A nanobody against a RelE/ParE family toxin

The starting design is a nanobody of 122 residues, and the calculation cannot place it on its target with any confidence. That target is a RelE/ParE family toxin of a type II toxin-antitoxin system from Pseudomonadota. None of these binders has been made or assayed; all structures and binding effects are computed.

Target sequence: MPHQVKFTPRAERHLRDLQHYIAAEAGPQTAGRYIERVIDYCLRLETFPLRGTQRDDLRAGLRVLGFERRVAIAFSVEDAVVVVHGIFYGGQDFERLWRDKS

Starting nanobody: QVQLAESGGGLVQAGGSLRLSCAASGRTSNLYSQGWFRQAPGKERDFVAGIRLSDGSTYYADSVKGRFTITRDNYKNTLYLQMDSLKPEDTAVYYCKGILIDSSTRTFSTVWGQGTLVTVSS

Residues are numbered sequentially along each chain, without an antibody numbering scheme. Each variant is made from the working design, the best so far, and is compared with it.

The mutation Q34Y, in the nanobody's CDR1, is predicted to bind worse. It exchanges a flexible amide for a bulky aromatic ring. Neither version has a dependable position on the toxin, so there are no contacts to explain the result. Q34 stays.

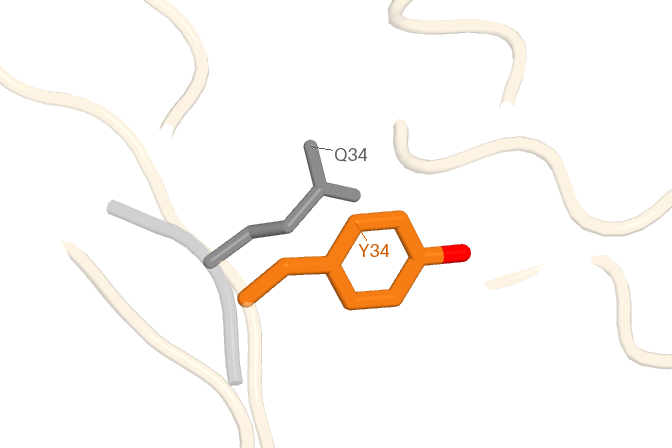
Q34Y, with no target residue near enough to draw; close-ups show the old side chain in gray, the new one in orange and target residues in blue. Here and below, any dashes link polar atoms that lie close in one sampled model; a bond that most other predictions lack is treated as absent in the text.

Y32L, also in CDR1, is disfavored by the calculation. Leucine keeps some of tyrosine's hydrophobic character but lacks its flat ring and hydroxyl. The complex is again unsettled before and after, which leaves open which feature matters. The starting sequence remains the working design.

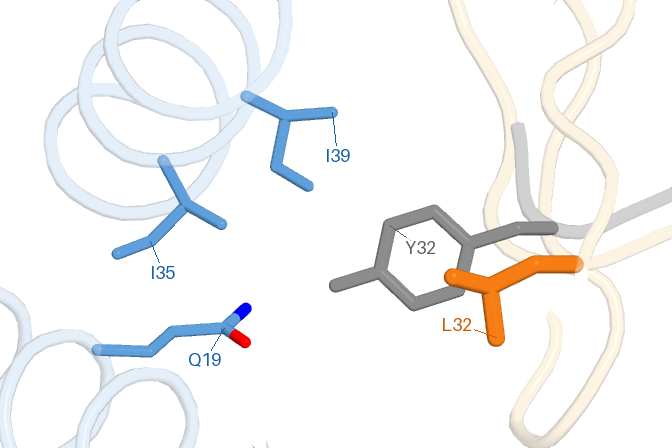
Y32L, shown with target residues Q19, I35 and I39.

With T110R in CDR3, the nanobody is expected to be a stronger binder. The threonine version has no reliable placement, whereas the arginine forms a salt bridge with the toxin's D40 and rests against L43. These target residues lie about one helical turn apart, and arginine suits the pairing, with a positive tip for the carboxylate and a hydrocarbon stem for the leucine. It plausibly acts as an anchor, and R110 enters the working design.

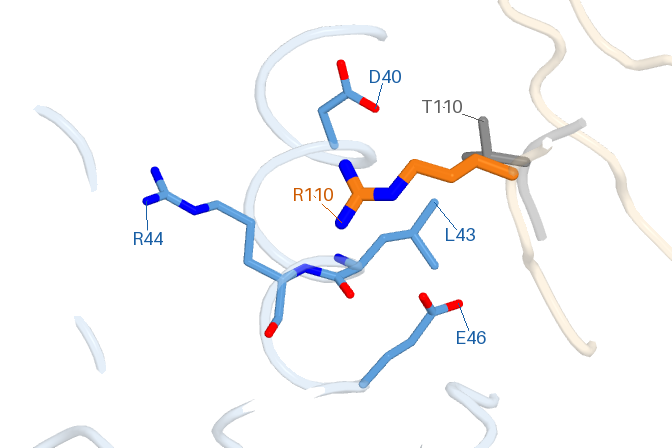
T110R, shown with target residues D40, L43, R44 and E46.

Y59F in CDR2 leaves predicted binding about the same. The tyrosine lies against G32 and R33 on a target helix, where the absence of a side chain at glycine leaves room for a ring. Phenylalanine covers that spot and also reaches the toxin's Q29 and E36, without a net gain. The hydroxyl appears dispensable at this stage, but Y59 is retained.

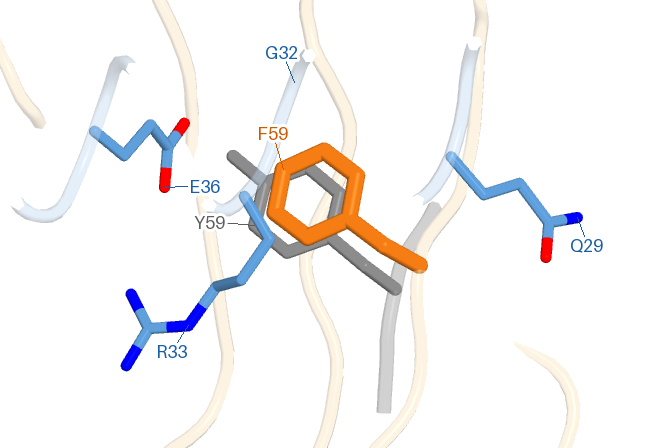
Y59F, shown with target residues Q29, G32, R33 and E36.

The CDR3 variant R110A is expected to be a weaker binder. Alanine has neither the charge to pair with the toxin's D40 nor the reach of arginine along L43, and the complex no longer has a well-defined arrangement. Its resemblance to the threonine version supports the idea of an anchor, and R110 is kept.

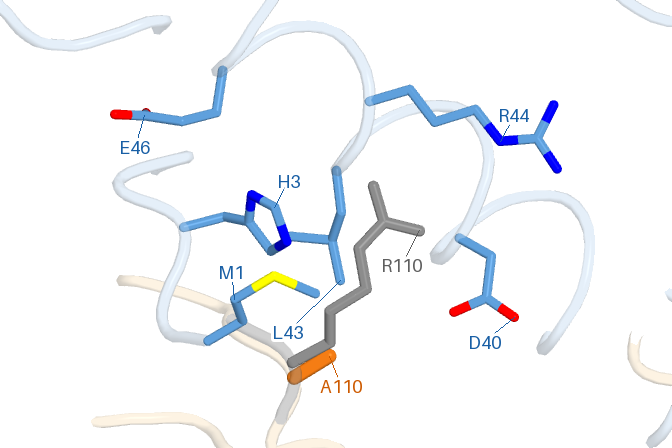
R110A, shown with target residues including D40, L43, R44 and E46.

The calculation favors R106L, elsewhere in CDR3. The arginine makes a main-chain hydrogen bond with F7 in the toxin's strand, touches P9 and E12, and forms a salt bridge with E12. Leucine preserves the main-chain bond and the contact with P9, gives up the salt bridge, and settles against F7. A charge pair must repay the cost of shedding water and ordering a long side chain, so covering the phenylalanine and proline may be worth more here. L106 is carried forward.

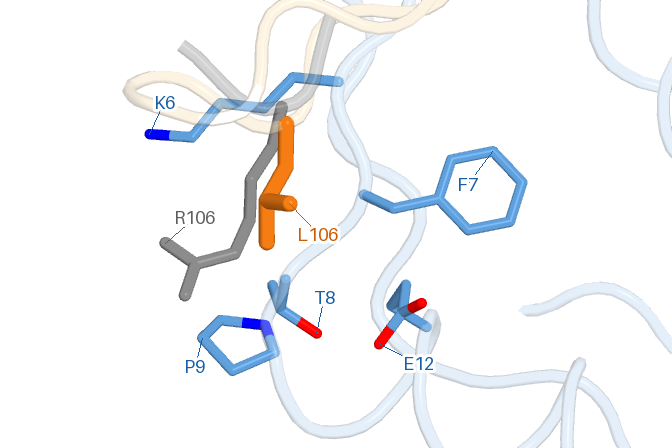
R106L, shown with target residues including F7, P9 and E12.

R110A, now made in the design carrying L106, is predicted to bind far worse. In this background the arginine donates a hydrogen bond to the backbone of the toxin's L43, besides leaning on that residue and pairing with D40. With alanine, the placement of the whole nanobody becomes uncertain again. The leucine at 106 apparently cannot make up for the missing anchor, and R110 remains.

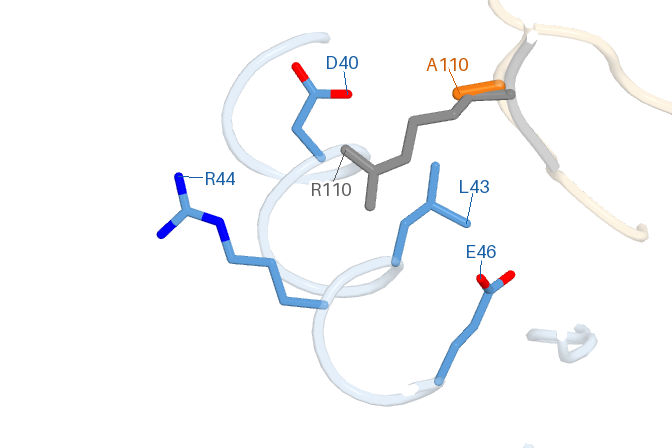
R110A in the L106 background, shown with target residues D40, L43, R44 and E46.

T107I in CDR3 gives a variant that is predicted to bind better. Threonine only grazes Q4, V5 and K6 of the target strand, while isoleucine sits firmly against Q4 and K6. Although glutamine and lysine end in polar groups, their methylene stems offer nonpolar surface. Isoleucine probably covers this surface better while keeping the beta branching that suits an extended backbone. The working design takes I107.

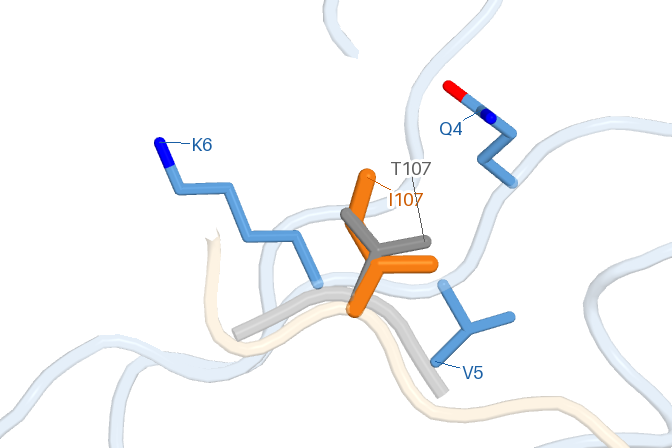
T107I, shown with target residues Q4, V5 and K6.

S57D, in CDR2, is strongly disfavored by the calculation. Serine has no persistent contact with the toxin, and aspartate merely brushes its P28. Such sparse contacts do not account for so large an effect, although a carboxylate brought near proline without a positive partner could pay a price in lost hydration. Serine is left in place.

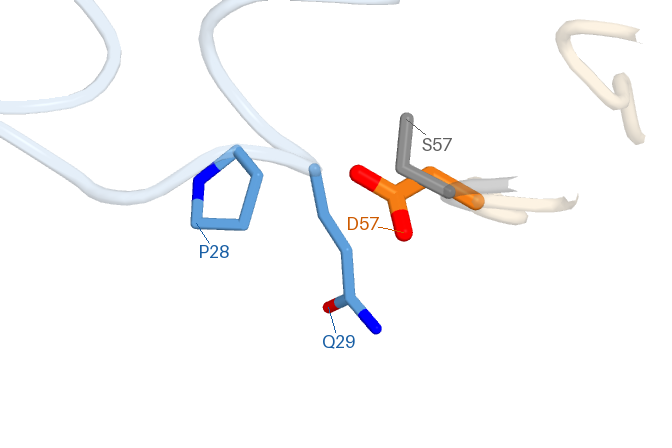
S57D, shown with target residues P28 and Q29.

L106Y in CDR3 is expected to make a much weaker binder. In the working design, leucine nestles among the toxin's F7, P9 and E12. Tyrosine maintains the main-chain bond to F7 and still meets P9, but loses the packing against F7 and E12. The likely lesson concerns shape, since a long, rigid ring need not fit where a compact branched chain does. L106 is retained.

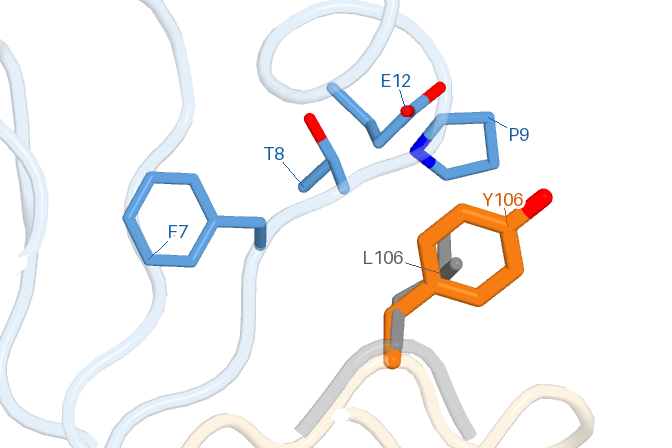
L106Y, shown with target residues F7, T8, P9 and E12.

A variant combining I99K and S109L, both in CDR3, is predicted to bind much worse. Beforehand, I99 lies against the toxin's E36 and I39, and S109 makes only glancing contact with L43 and E46. Afterward, no trustworthy binding geometry remains. Lysine might seem a match for E36, but it replaces a hydrophobic partner of I39, while leucine adds bulk right beside the nanobody's R110. Either could be responsible, and neither is adopted.

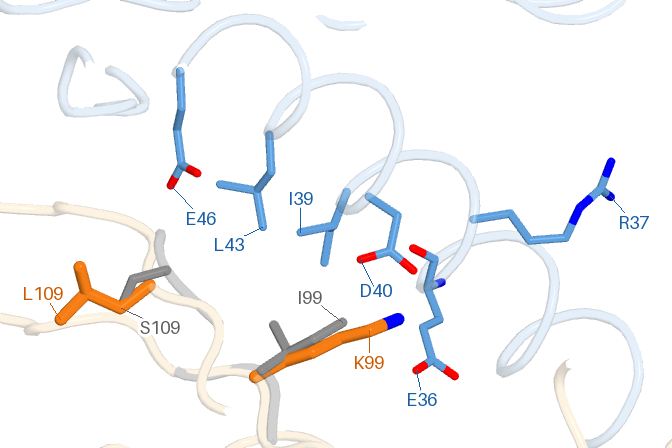
I99K and S109L, laid onto the working design's pose, with target residues including E36, I39, L43 and E46.

The CDR1 mutation S33T is favored by the calculation. Serine and threonine both only skim the toxin's E36, so the local contacts do not explain the gain. The visible difference is in CDR2, where the nanobody's R52 now rests against the target's Q19. The added methyl group may adjust how the neighboring loops sit, though this is only an inference. T33 joins the working design.

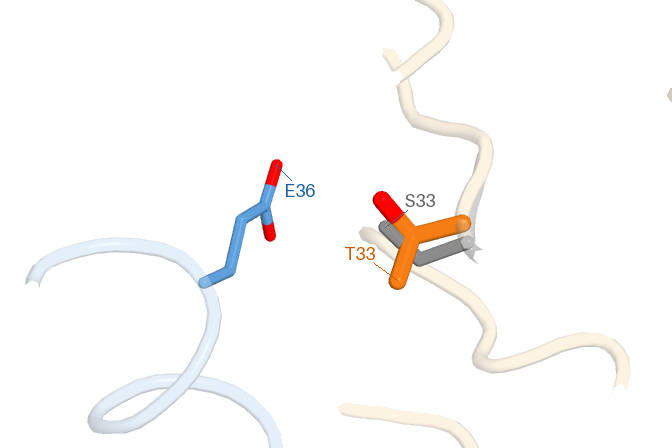
S33T, shown with target residue E36.

Together, R52M and S57T in CDR2 are expected to give a stronger binder. Arginine at 52 touches and hydrogen-bonds to the toxin's Q19; methionine instead lies over G32 and I35, a nonpolar patch suited to its flexible, uncharged chain. At 57, where serine has no lasting partner, threonine meets the target's P28 and Q29. Both changes bring CDR2 against the same helix, but their separate contributions are unknown. Both are carried forward.

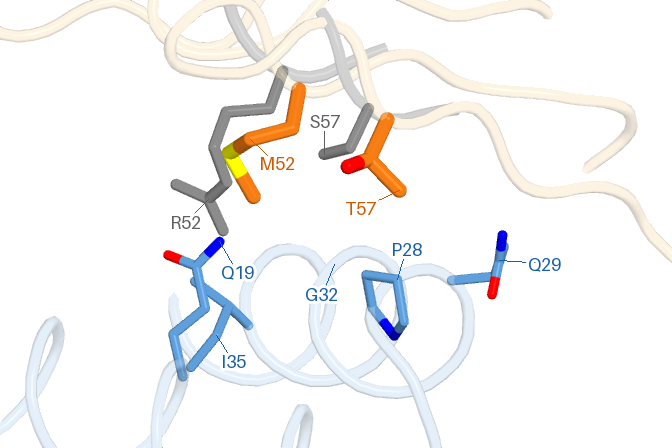
R52M and S57T, shown with target residues Q19, P28, Q29, G32 and I35.

The CDR3 pair I99R and I107V is heavily disfavored by the calculation. The isoleucines contact the toxin's E36 and I39 from position 99, and its Q4 and K6 from 107; the variant cannot be positioned reliably at all. As with the earlier lysine, a positive charge at 99 accompanies a large predicted loss, which suggests that covering I39 matters more than approaching E36. Yet valine also shortens a useful side chain at 107, so the blame cannot be assigned. Both isoleucines stay.

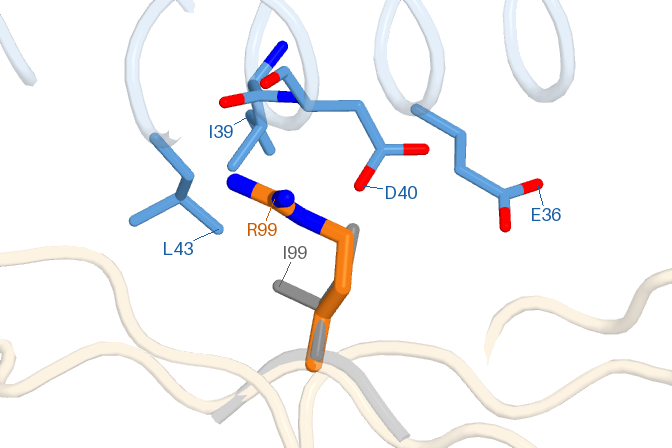
I99R, with the variant laid onto the working design's pose, near target residues E36, I39, D40 and L43.

For T57I in CDR2, the calculation shows no clear preference. Isoleucine touches the toxin's P28 and Q29 just as threonine does. The site seems to accept either neutral, beta-branched side chain, with no need for the hydroxyl and no reward for extra hydrocarbon. The working design keeps T57.

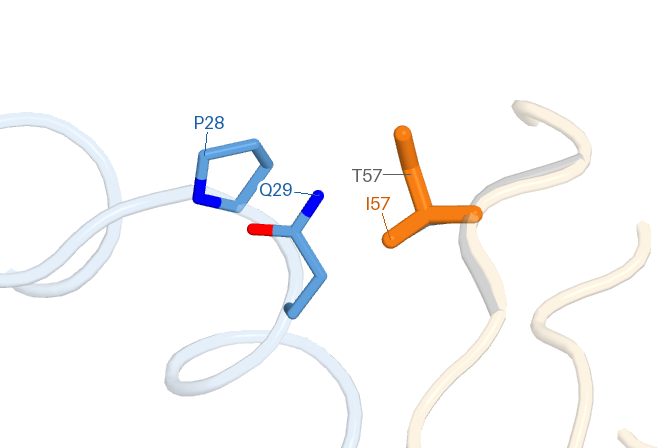
T57I, shown with target residues P28 and Q29.

With L106E in CDR3, the nanobody is predicted to bind worse. Glutamate holds the main-chain bond to the toxin's F7 and touches K6 and P9, but gives up leucine's packing against F7 and E12 and brings a negative charge close to E12. The neighboring I107 also loses its contact with the target's K6. Repulsion and poorer nonpolar coverage probably both contribute. Because the main-chain bond survives with arginine, leucine, tyrosine and glutamate alike, their differences seem to lie in side-chain fit. L106 stays.

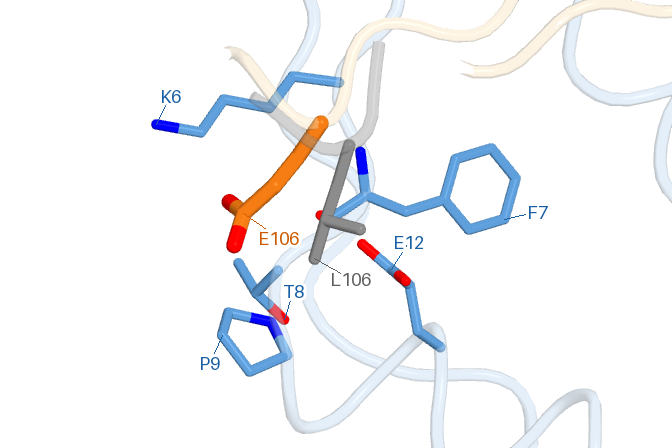
L106E, shown with target residues including K6, F7, P9 and E12.

T105L in CDR3 is expected to bind about as well as the working design. Both residues make only marginal contact with the toxin's K6 and F7. A larger hydrophobic side chain presumably gains little when it finds no surface to cover, and T105 is kept.

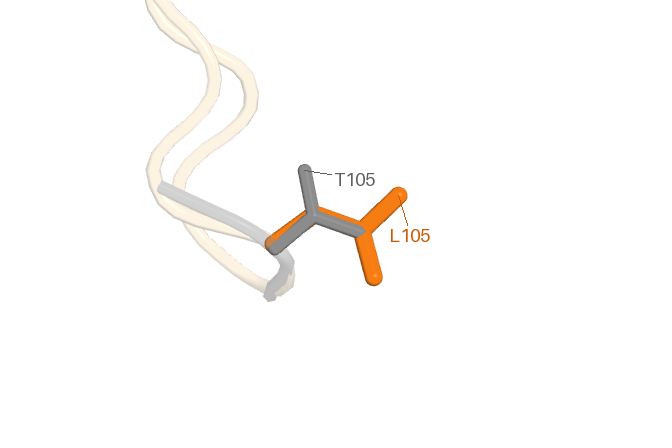
T105L, with no target residue near enough to draw.

The best design overall carries S33T, R52M, S57T, R106L, T107I and T110R. It is predicted to bind far better than the starting nanobody, and its interface is modelled with confidence.

Final nanobody: QVQLAESGGGLVQAGGSLRLSCAASGRTSNLYTQGWFRQAPGKERDFVAGIMLSDGTTYYADSVKGRFTITRDNYKNTLYLQMDSLKPEDTAVYYCKGILIDSSTLIFSRVWGQGTLVTVSS

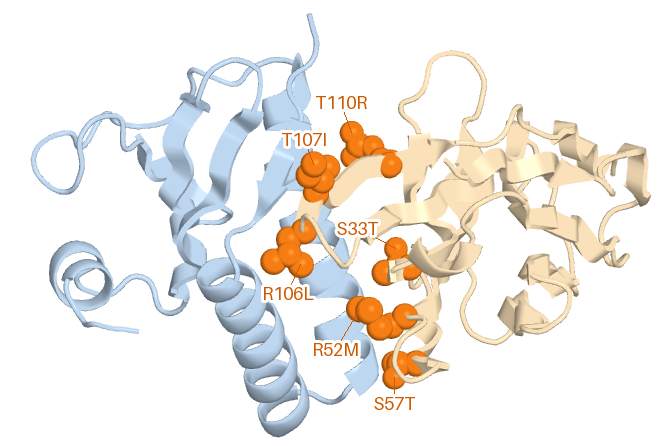
The final complex, with the target in pale blue, the nanobody in pale orange and the side chains that differ from the start as orange spheres.

On this toxin, the predictions favor a binder that engages both the strand from Q4 to F7 and the helical face from P28 to L43. Along the strand, CDR3 supplies main-chain hydrogen bonds, from L106 to the target's F7 and from F108 to its V5. The preferred side chains are aliphatic: leucine at 106 against F7, P9 and E12, and isoleucine at 107 across Q4 and K6. The nanobody's F108 links strand and helix by touching the target's F7 and I39, and its Y32 and I99 also close around I39.

Positive charge is favored where it reaches the helix's acidic residues. The best-supported case is arginine at 110, which pairs with the toxin's D40 and lies along L43; the nanobody's K97, never varied, bridges E36 and D40. Toward the start of the helix, the modelled partners are uncharged: M52 over the target's G32 and I35, threonine or isoleucine at 57 against P28 and Q29, and an aromatic ring at 59 over G32 and R33. In the final model Y59 also hydrogen-bonds to the toxin's E36, and the framework residue F47 rests on its R33. Threonine is preferred to serine at binder position 33, perhaps indirectly.

The calculations argue against a short side chain at 110, tyrosine or a charged residue at 106, aspartate at 57, and the CDR1 mutations Y32L and Q34Y. Positive charge at 99 is suspect, though it appears only in combination with other changes. Throughout, the predictions favor hydrocarbon where it fits a nonpolar surface, and charge where it finds a partner without displacing better packing.